The starting design is a 65-residue minibinder that lays two helices against its target, a four helix bundle protein.

Target sequence: MEKIMKIKSYKDLNIWKRSIVVVKDIYKITKNFPKEEIYGLTSQLRKSAVSIPSNIAEGFARFYNKEYRKFLFISLGSCAELSTQIIIALRLGYLESKEADRLLNKIDEISKMTMSLIKRLNILSND

Starting design: MSEAERKERELERLLEELTKELEELMELREEPKEAGEPPDSEKARAQAAKIRAQVARIRANLAQQ

Predicted complex (target, then binder):
Amino acid sequence: MEKIMKIKSYKDLNIWKRSIVVVKDIYKITKNFPKEEIYGLTSQLRKSAVSIPSNIAEGFARFYNKEYRKFLFISLGSCAELSTQIIIALRLGYLESKEADRLLNKIDEISKMTMSLIKRLNILSND
Amino acid sequence: MSEAERKERELERLLEELTKELEELMELREEPKEAGEPPDSEKARAQAAKIRAQVARIRANLAQQ
């Protein structure tokens, strides 16, 4: 239990920090989107990006692994949503392929780390 | 400065505060405990509540963008 709490805290903070970098990247790239998208794709990308660390933080603040897993699954959903929105932005010509690939790779890394954490928490709860 | 820029700067401040609050909870959870101390101390519960409140403020900021 104590050992697992330490691993949870350290790994969670790394996932959190990576997700903040993605938020900053999304705000940076969406500044160059057409103004018509302010309440469309720009808003959607920013909301999806911020949802990732928001749900990690909410889960981290819980004391039960079942609750923590619930929020981590919501973060995974936000990762998938953001990835889809980036692909749409690429196809609409708002984003260069190199930049899209870089962002998608960062999101994929966060998703894999989050899935690994969910699996750890599931083993501890249900075996 | 535009309303959008004010909301973005506010979000940056909220995220910085949340980072500190997460680090503080991590530190509380890692503190050595004496025999008989509960794992979810009053300090840890209070810090968790701060984190949840900060997430709510972040979500409110986004809803206004």

Along the binder's first helix, Glu8 forms a salt bridge with target Lys31, and a row of leucines (11, 15, 18, 22 and 25) covers target Tyr27, Ile20, Trp16, Ala57 and Phe60. Met26 and Arg29 follow, while the second helix runs from target Phe63 back toward Lys47 and Val50. All structures and effects described here are computed predictions, evaluated at the interface, and none is measured. Each variant is compared with the baseline, the best design up to that point.

Replacing binder Leu18 with Gln makes a far poorer predicted binder. The leucine rests against target Trp16 and Ala57, and with glutamine the binder has no reliable placement. The likely cost is a polar amide in a greasy spot that offers it few hydrogen-bond partners.

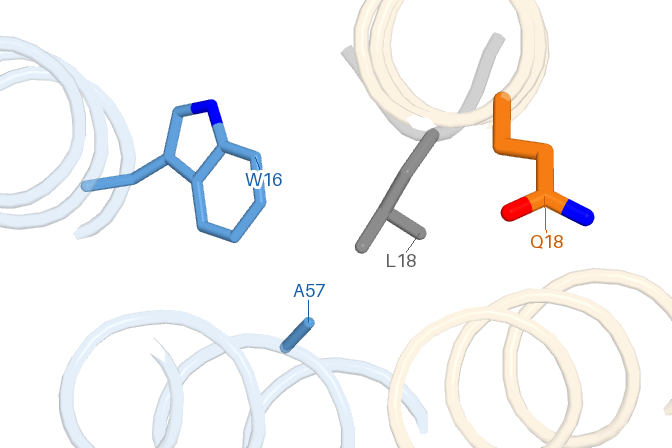
Leu18 to Gln on the earlier pose beside target Trp16 and Ala57, with the old side chain gray, the new one orange and target residues blue. Throughout, dashed lines are the polar contacts of just the one model drawn; the text follows the consensus of the predictions, so the two can differ.

With Glu8 to Arg, Leu25 to Ala, Arg29 to Lys and Arg52 to Gln, the modelled interface deteriorates sharply and the binder's position becomes uncertain. Arg8 would bring a positive charge to target Lys31, Ala25 would cover less of target Phe60, and Lys29 may not reproduce arginine's hydrogen bonds to the target backbone at Phe60 and Arg62. Gln52 removes a like charge near target Arg62, but any benefit is hidden in the combination.

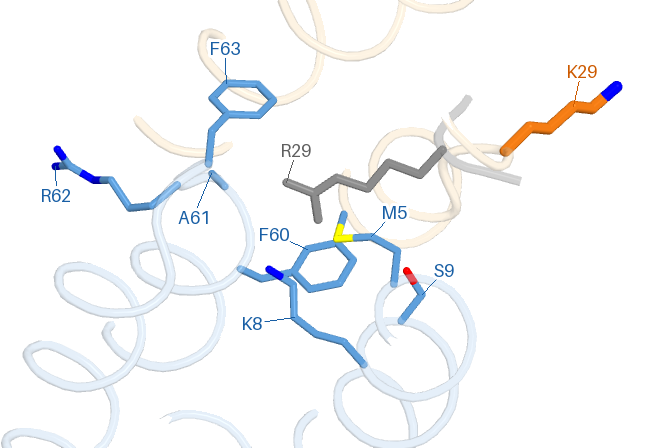
Arg29 to Lys on the earlier pose, near target Phe60, Ala61, Arg62 and Phe63.

A variant combining Ala44 to Val with Ile51, Arg52 and Leu62 each to Asp is predicted to destabilize the complex severely. No dependable pose emerges. Ile51 normally sits against target Ala57 and Ala61, and Leu62 against target Lys47 and Val50. Burying carboxylates there is probably costly, and aspartate also favors helices poorly, though no single replacement can be blamed.

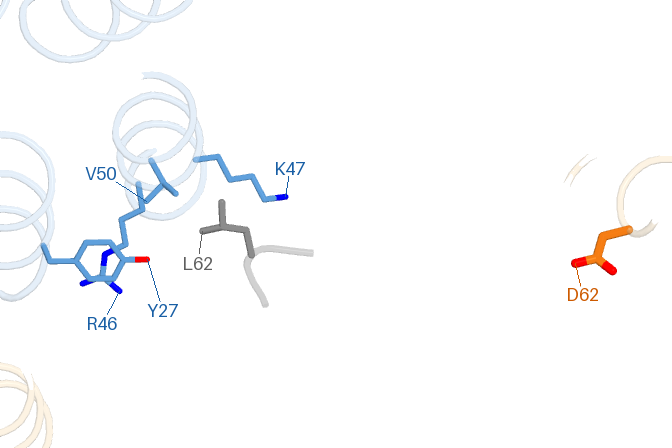
Leu62 to Asp on the earlier pose, among target Tyr27, Arg46, Lys47 and Val50.

Leu25 to Gln, Met26 to Val, Asp40 to Phe and Ala48 to Leu together are expected to give a much weaker binder. It docks differently, with Phe40 against target Lys70, Phe73 and Ile74, whereas Asp40 lay beside target Phe63. Gln25 and Leu48 only graze this other surface, and Val26 has no consistent partner. The new hydrophobic patch seems a poor substitute for the original fit.

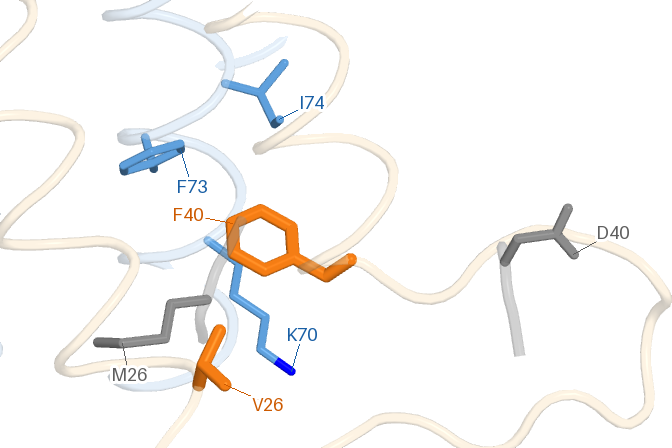
Asp40 to Phe and Met26 to Val, with the old binder laid onto the new pose near target Lys70, Phe73 and Ile74.

Val55 to Tyr is predicted to impair binding greatly. Valine fits against target Ser54, while the tyrosine variant cannot be placed with confidence. The helices probably approach too closely here to admit an aromatic ring.

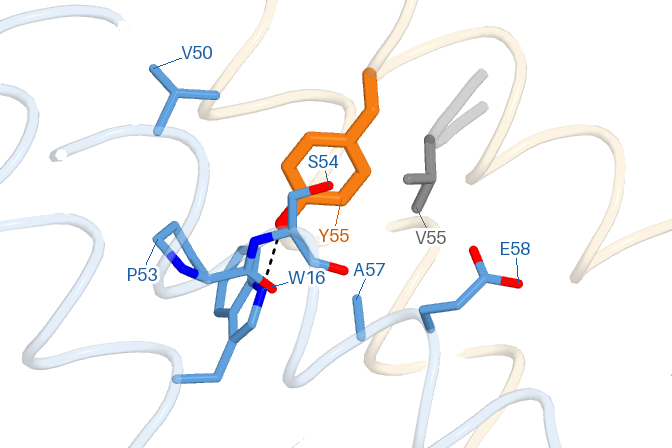
Val55 to Tyr among target Trp16, Val50, Pro53, Ser54, Ala57 and Glu58.

Changing Arg29 to Leu also yields a much poorer predicted binder. Leucine touches target Lys8 but cannot donate arginine's hydrogen bonds to the backbone of target Phe60 and Arg62. Binder Met26 gains contact with target Lys8 and Phe60, and binder Arg52 bonds to the backbone of target Ala61, yet these gains apparently fail to cover the loss.

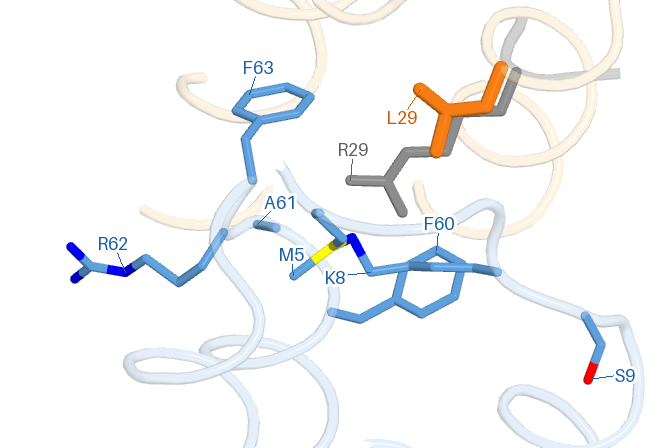
Arg29 to Leu near target Lys8, Phe60, Arg62 and Phe63.

With Leu62 to Val, the modelled interface improves. Both side chains meet target Lys47 and Val50, so the contacts alone do not explain the gain. A shorter hydrophobic group may simply fit more comfortably. Val62 joins the baseline.

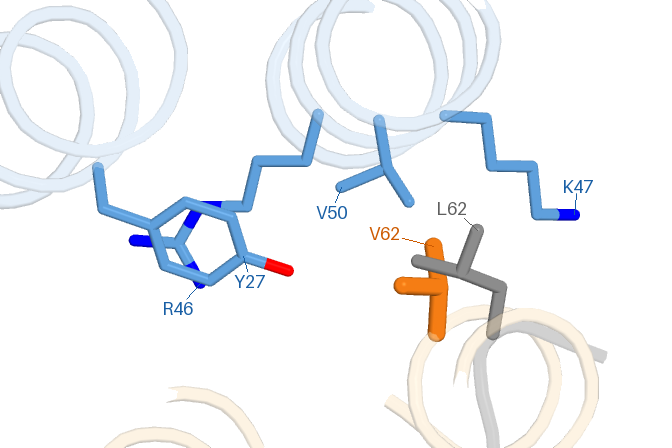
Leu62 to Val beside target Tyr27, Arg46, Lys47 and Val50.

Ala44 to Val on its own leaves predicted binding essentially unchanged. Valine touches target Phe63 as alanine does, but binder Ala48 loses its contact with that ring, perhaps an even trade. The baseline keeps alanine.

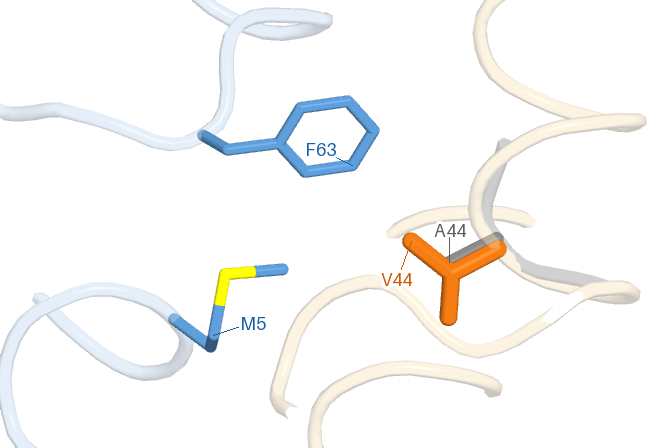
Ala44 to Val near target Met5 and Phe63.

Combining Thr19 to Gly, Glu30 to Ala, Ala44 to Val and Ile51 to Val is predicted to stabilize the complex. Gly19 only brushes target Trp16, which threonine rested against, while Ala30 reaches target Lys6 where glutamate had no steady partner. Val51 keeps isoleucine's contacts with target Ala57 and Ala61, and both Val44 and binder Ala48 lose touch with target Phe63. Smaller side chains may let the helices settle better, but the credit belongs to the group, and all four enter the baseline.

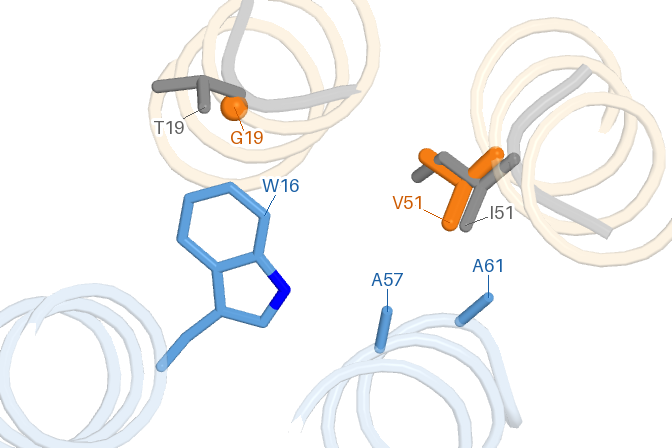
Ile51 to Val and Thr19 to Gly beside target Trp16, Ala57 and Ala61.

The variant with Leu22 to Gln, Met26 to Glu, Arg29 to Leu and Gln65 to Asn is expected to be a far weaker binder, and it finds no trustworthy pose. In the baseline, Leu22 nestles among target Leu13, Trp16, Ala57 and Phe60, with Met26 covering part of the same patch, and both now turn polar. Leu29 was already damaging alone, and Asn65 may be too short for glutamine's hydrogen bond to target Tyr27.

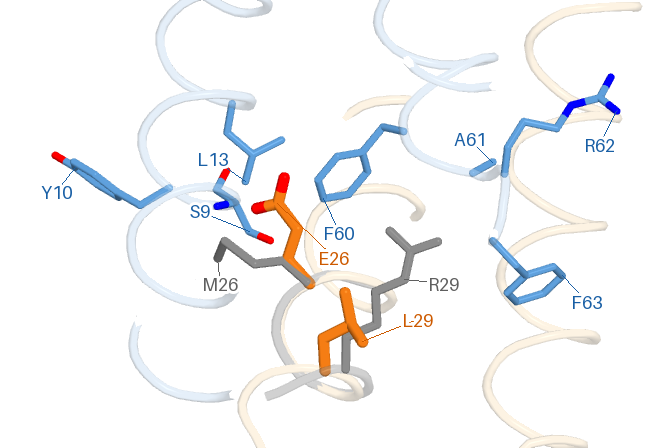
Arg29 to Leu and Met26 to Glu on the earlier pose, near target Ser9, Tyr10, Leu13, Phe60 and Arg62.

Glu23 to Asp, Arg29 to Trp, Val44 to Ile and Ala48 to Gly leave the modelled interface about as good as before. Asp23 loses the salt bridge to target Lys17, and Gly48 scarcely reaches target Ala61. Trp29 gives up the backbone hydrogen bonds but spreads over target Ile7, Lys8 and Phe63. Ile44 and binder Ser41 also meet Phe63 as binder Asp40 leaves it, and binder Arg45 bonds to target Tyr64. This broader contact may supply compensation that leucine at 29 could not, although tryptophan is not tested alone. None of the four is kept.

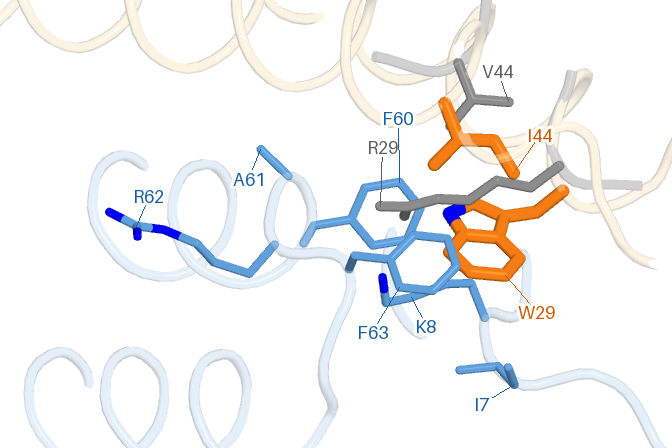
Arg29 to Trp and Val44 to Ile near target Ile7, Lys8, Phe60, Arg62 and Phe63.

Leu11 to Ile, Leu15 to Lys, Leu18 to Gly and Gln65 to Pro are together predicted to impair binding severely, leaving the pose unresolved. Lysine puts a charge where leucine covered target Ile20, and glycine strips the side chain from target Trp16 and Ala57. At target Tyr27, Ile11 changes the shape of the contact and Pro65 cannot make glutamine's hydrogen bond. Their separate costs are unknown.

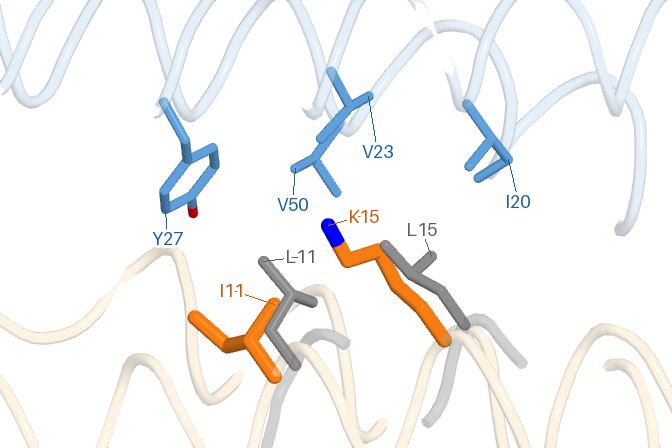
Leu15 to Lys and Leu11 to Ile beside target Ile20, Val23, Tyr27 and Val50.

Met26 to Asn makes an equally good predicted binder. Methionine touches target Ser9, Tyr10, Leu13 and Phe60. Asparagine loses Tyr10 but keeps Leu13 and Phe60 and hydrogen-bonds to Ser9, which plausibly pays for placing an amide here. Methionine stays in the baseline.

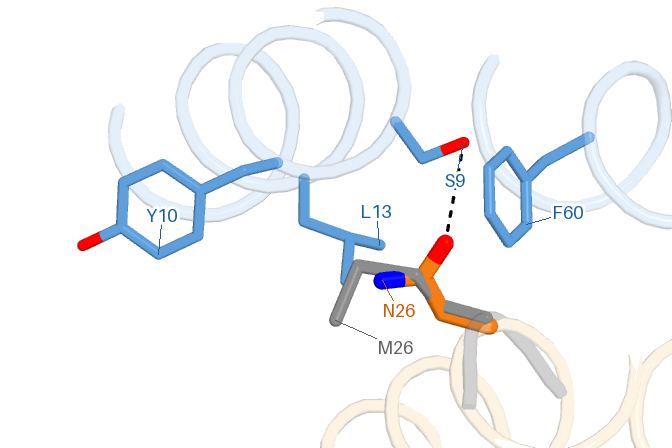
Met26 to Asn among target Ser9, Tyr10, Leu13 and Phe60.

Glu42 to Pro has no appreciable effect on the modelled interface and is not adopted. Neither residue makes steady contact with the target, and the position lies near the start of the second helix, where proline is usually easiest to accommodate.

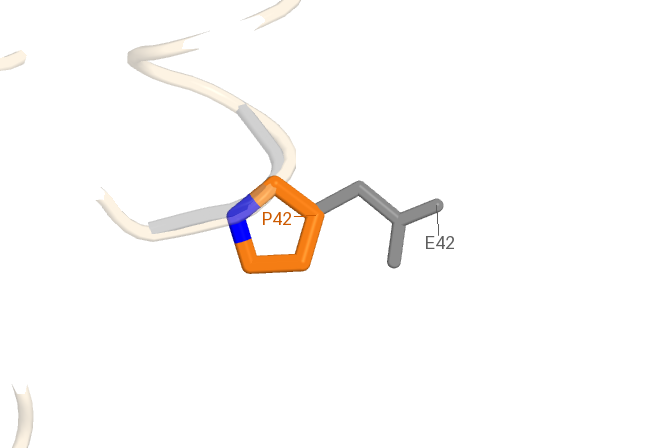
Glu42 to Pro, with no target residue close enough to be drawn.

Pro32 to Val is expected to give a stronger binder. Neither side chain has a consistent target partner, but binder Val44 and Ala48 both regain contact with target Phe63. The effect is probably indirect: removing proline's constraint at the end of the first helix may let the loop and second helix shift. Val32 is carried forward.

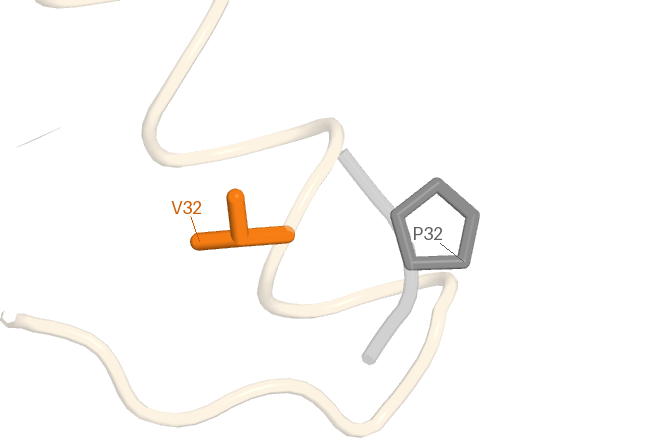
Pro32 to Val, with the old binder laid onto the new pose and no target residue close enough to be drawn.

With Met26 to Gln, the predicted stability of the complex holds steady. Glutamine keeps target Phe60 and reaches target Asp12 while giving up Ser9, Tyr10 and Leu13. Like the asparagine result, this suggests a position that accepts a neutral amide. The baseline is unchanged.

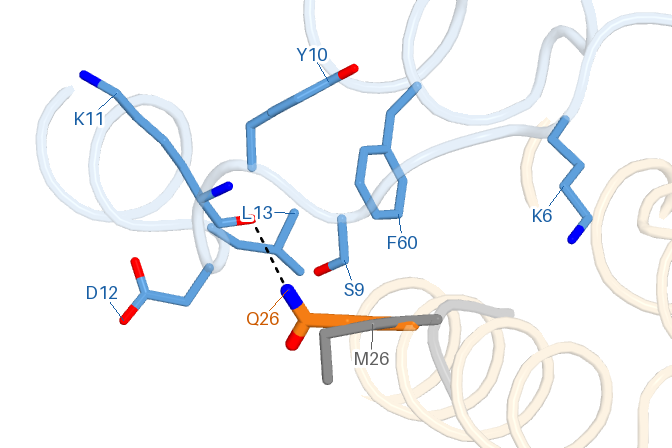
Met26 to Gln near target Ser9, Tyr10, Asp12, Leu13 and Phe60.

Asp40 to Lys neither improves nor impairs predicted binding to any clear degree, and is not retained. Lysine preserves the contact with target Phe63 and adds a hydrogen bond to target Tyr64. On a loop, such a bond may gain little over bonding to water.

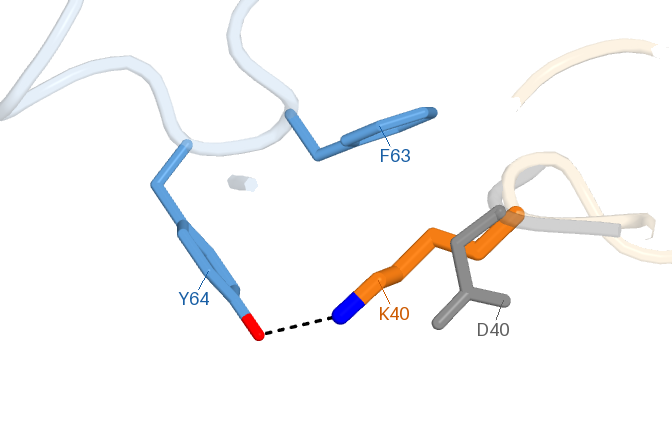
Asp40 to Lys beside target Phe63 and Tyr64.

The best design overall carries Thr19 to Gly, Glu30 to Ala, Pro32 to Val, Ala44 to Val, Ile51 to Val and Leu62 to Val. It is a far better predicted binder than the starting design, with a confidently modelled interface.

Final design: MSEAERKERELERLLEELGKELEELMELRAEVKEAGEPPDSEKVRAQAAKVRAQVARIRANVAQQ

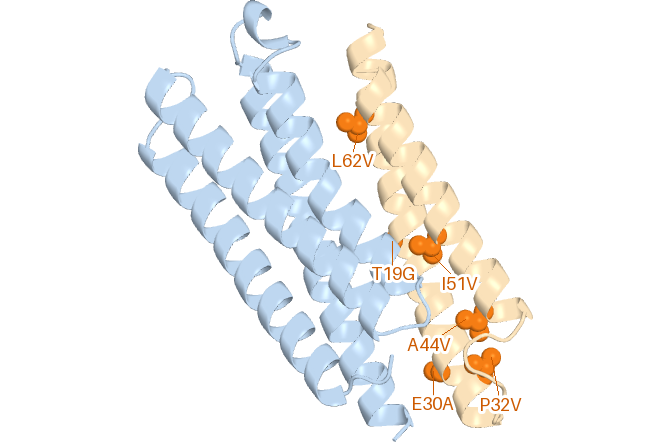
The whole final complex, with the target pale blue, the binder pale orange and side chains that differ from the start as orange spheres.

For this target, the predictions favor a continuous hydrophobic stripe on the binder's first helix: leucines at 11, 15, 18, 22 and 25 over target Tyr27, Ile20, Trp16, Ala57 and Phe60, with the most direct evidence for Leu18. On the second helix they favor compact nonpolar side chains, with Val44 and Ala48 at target Phe63, Val51 at Ala57 and Ala61, Val55 at Ser54, and Val62 at Lys47 and Val50. Valine is also preferred to proline at binder position 32, away from the interface.

Around this core, the best model pairs binder Glu8 with target Lys31, Glu23 with Lys17, Arg52 and Arg59 with Glu58, and Gln65 with Tyr27. Binder position 29 is well served by arginine bonding to the target backbone, with tryptophan a possible alternative seen only in combination. Position 26 accepts methionine or a neutral amide, and 40 and 42 tolerate the replacements tried there singly. The predictions argue against a polar residue at 18, a bulky ring at 55, leucine at 29, and combinations that put charges into the hydrophobic core or strip its side chains away.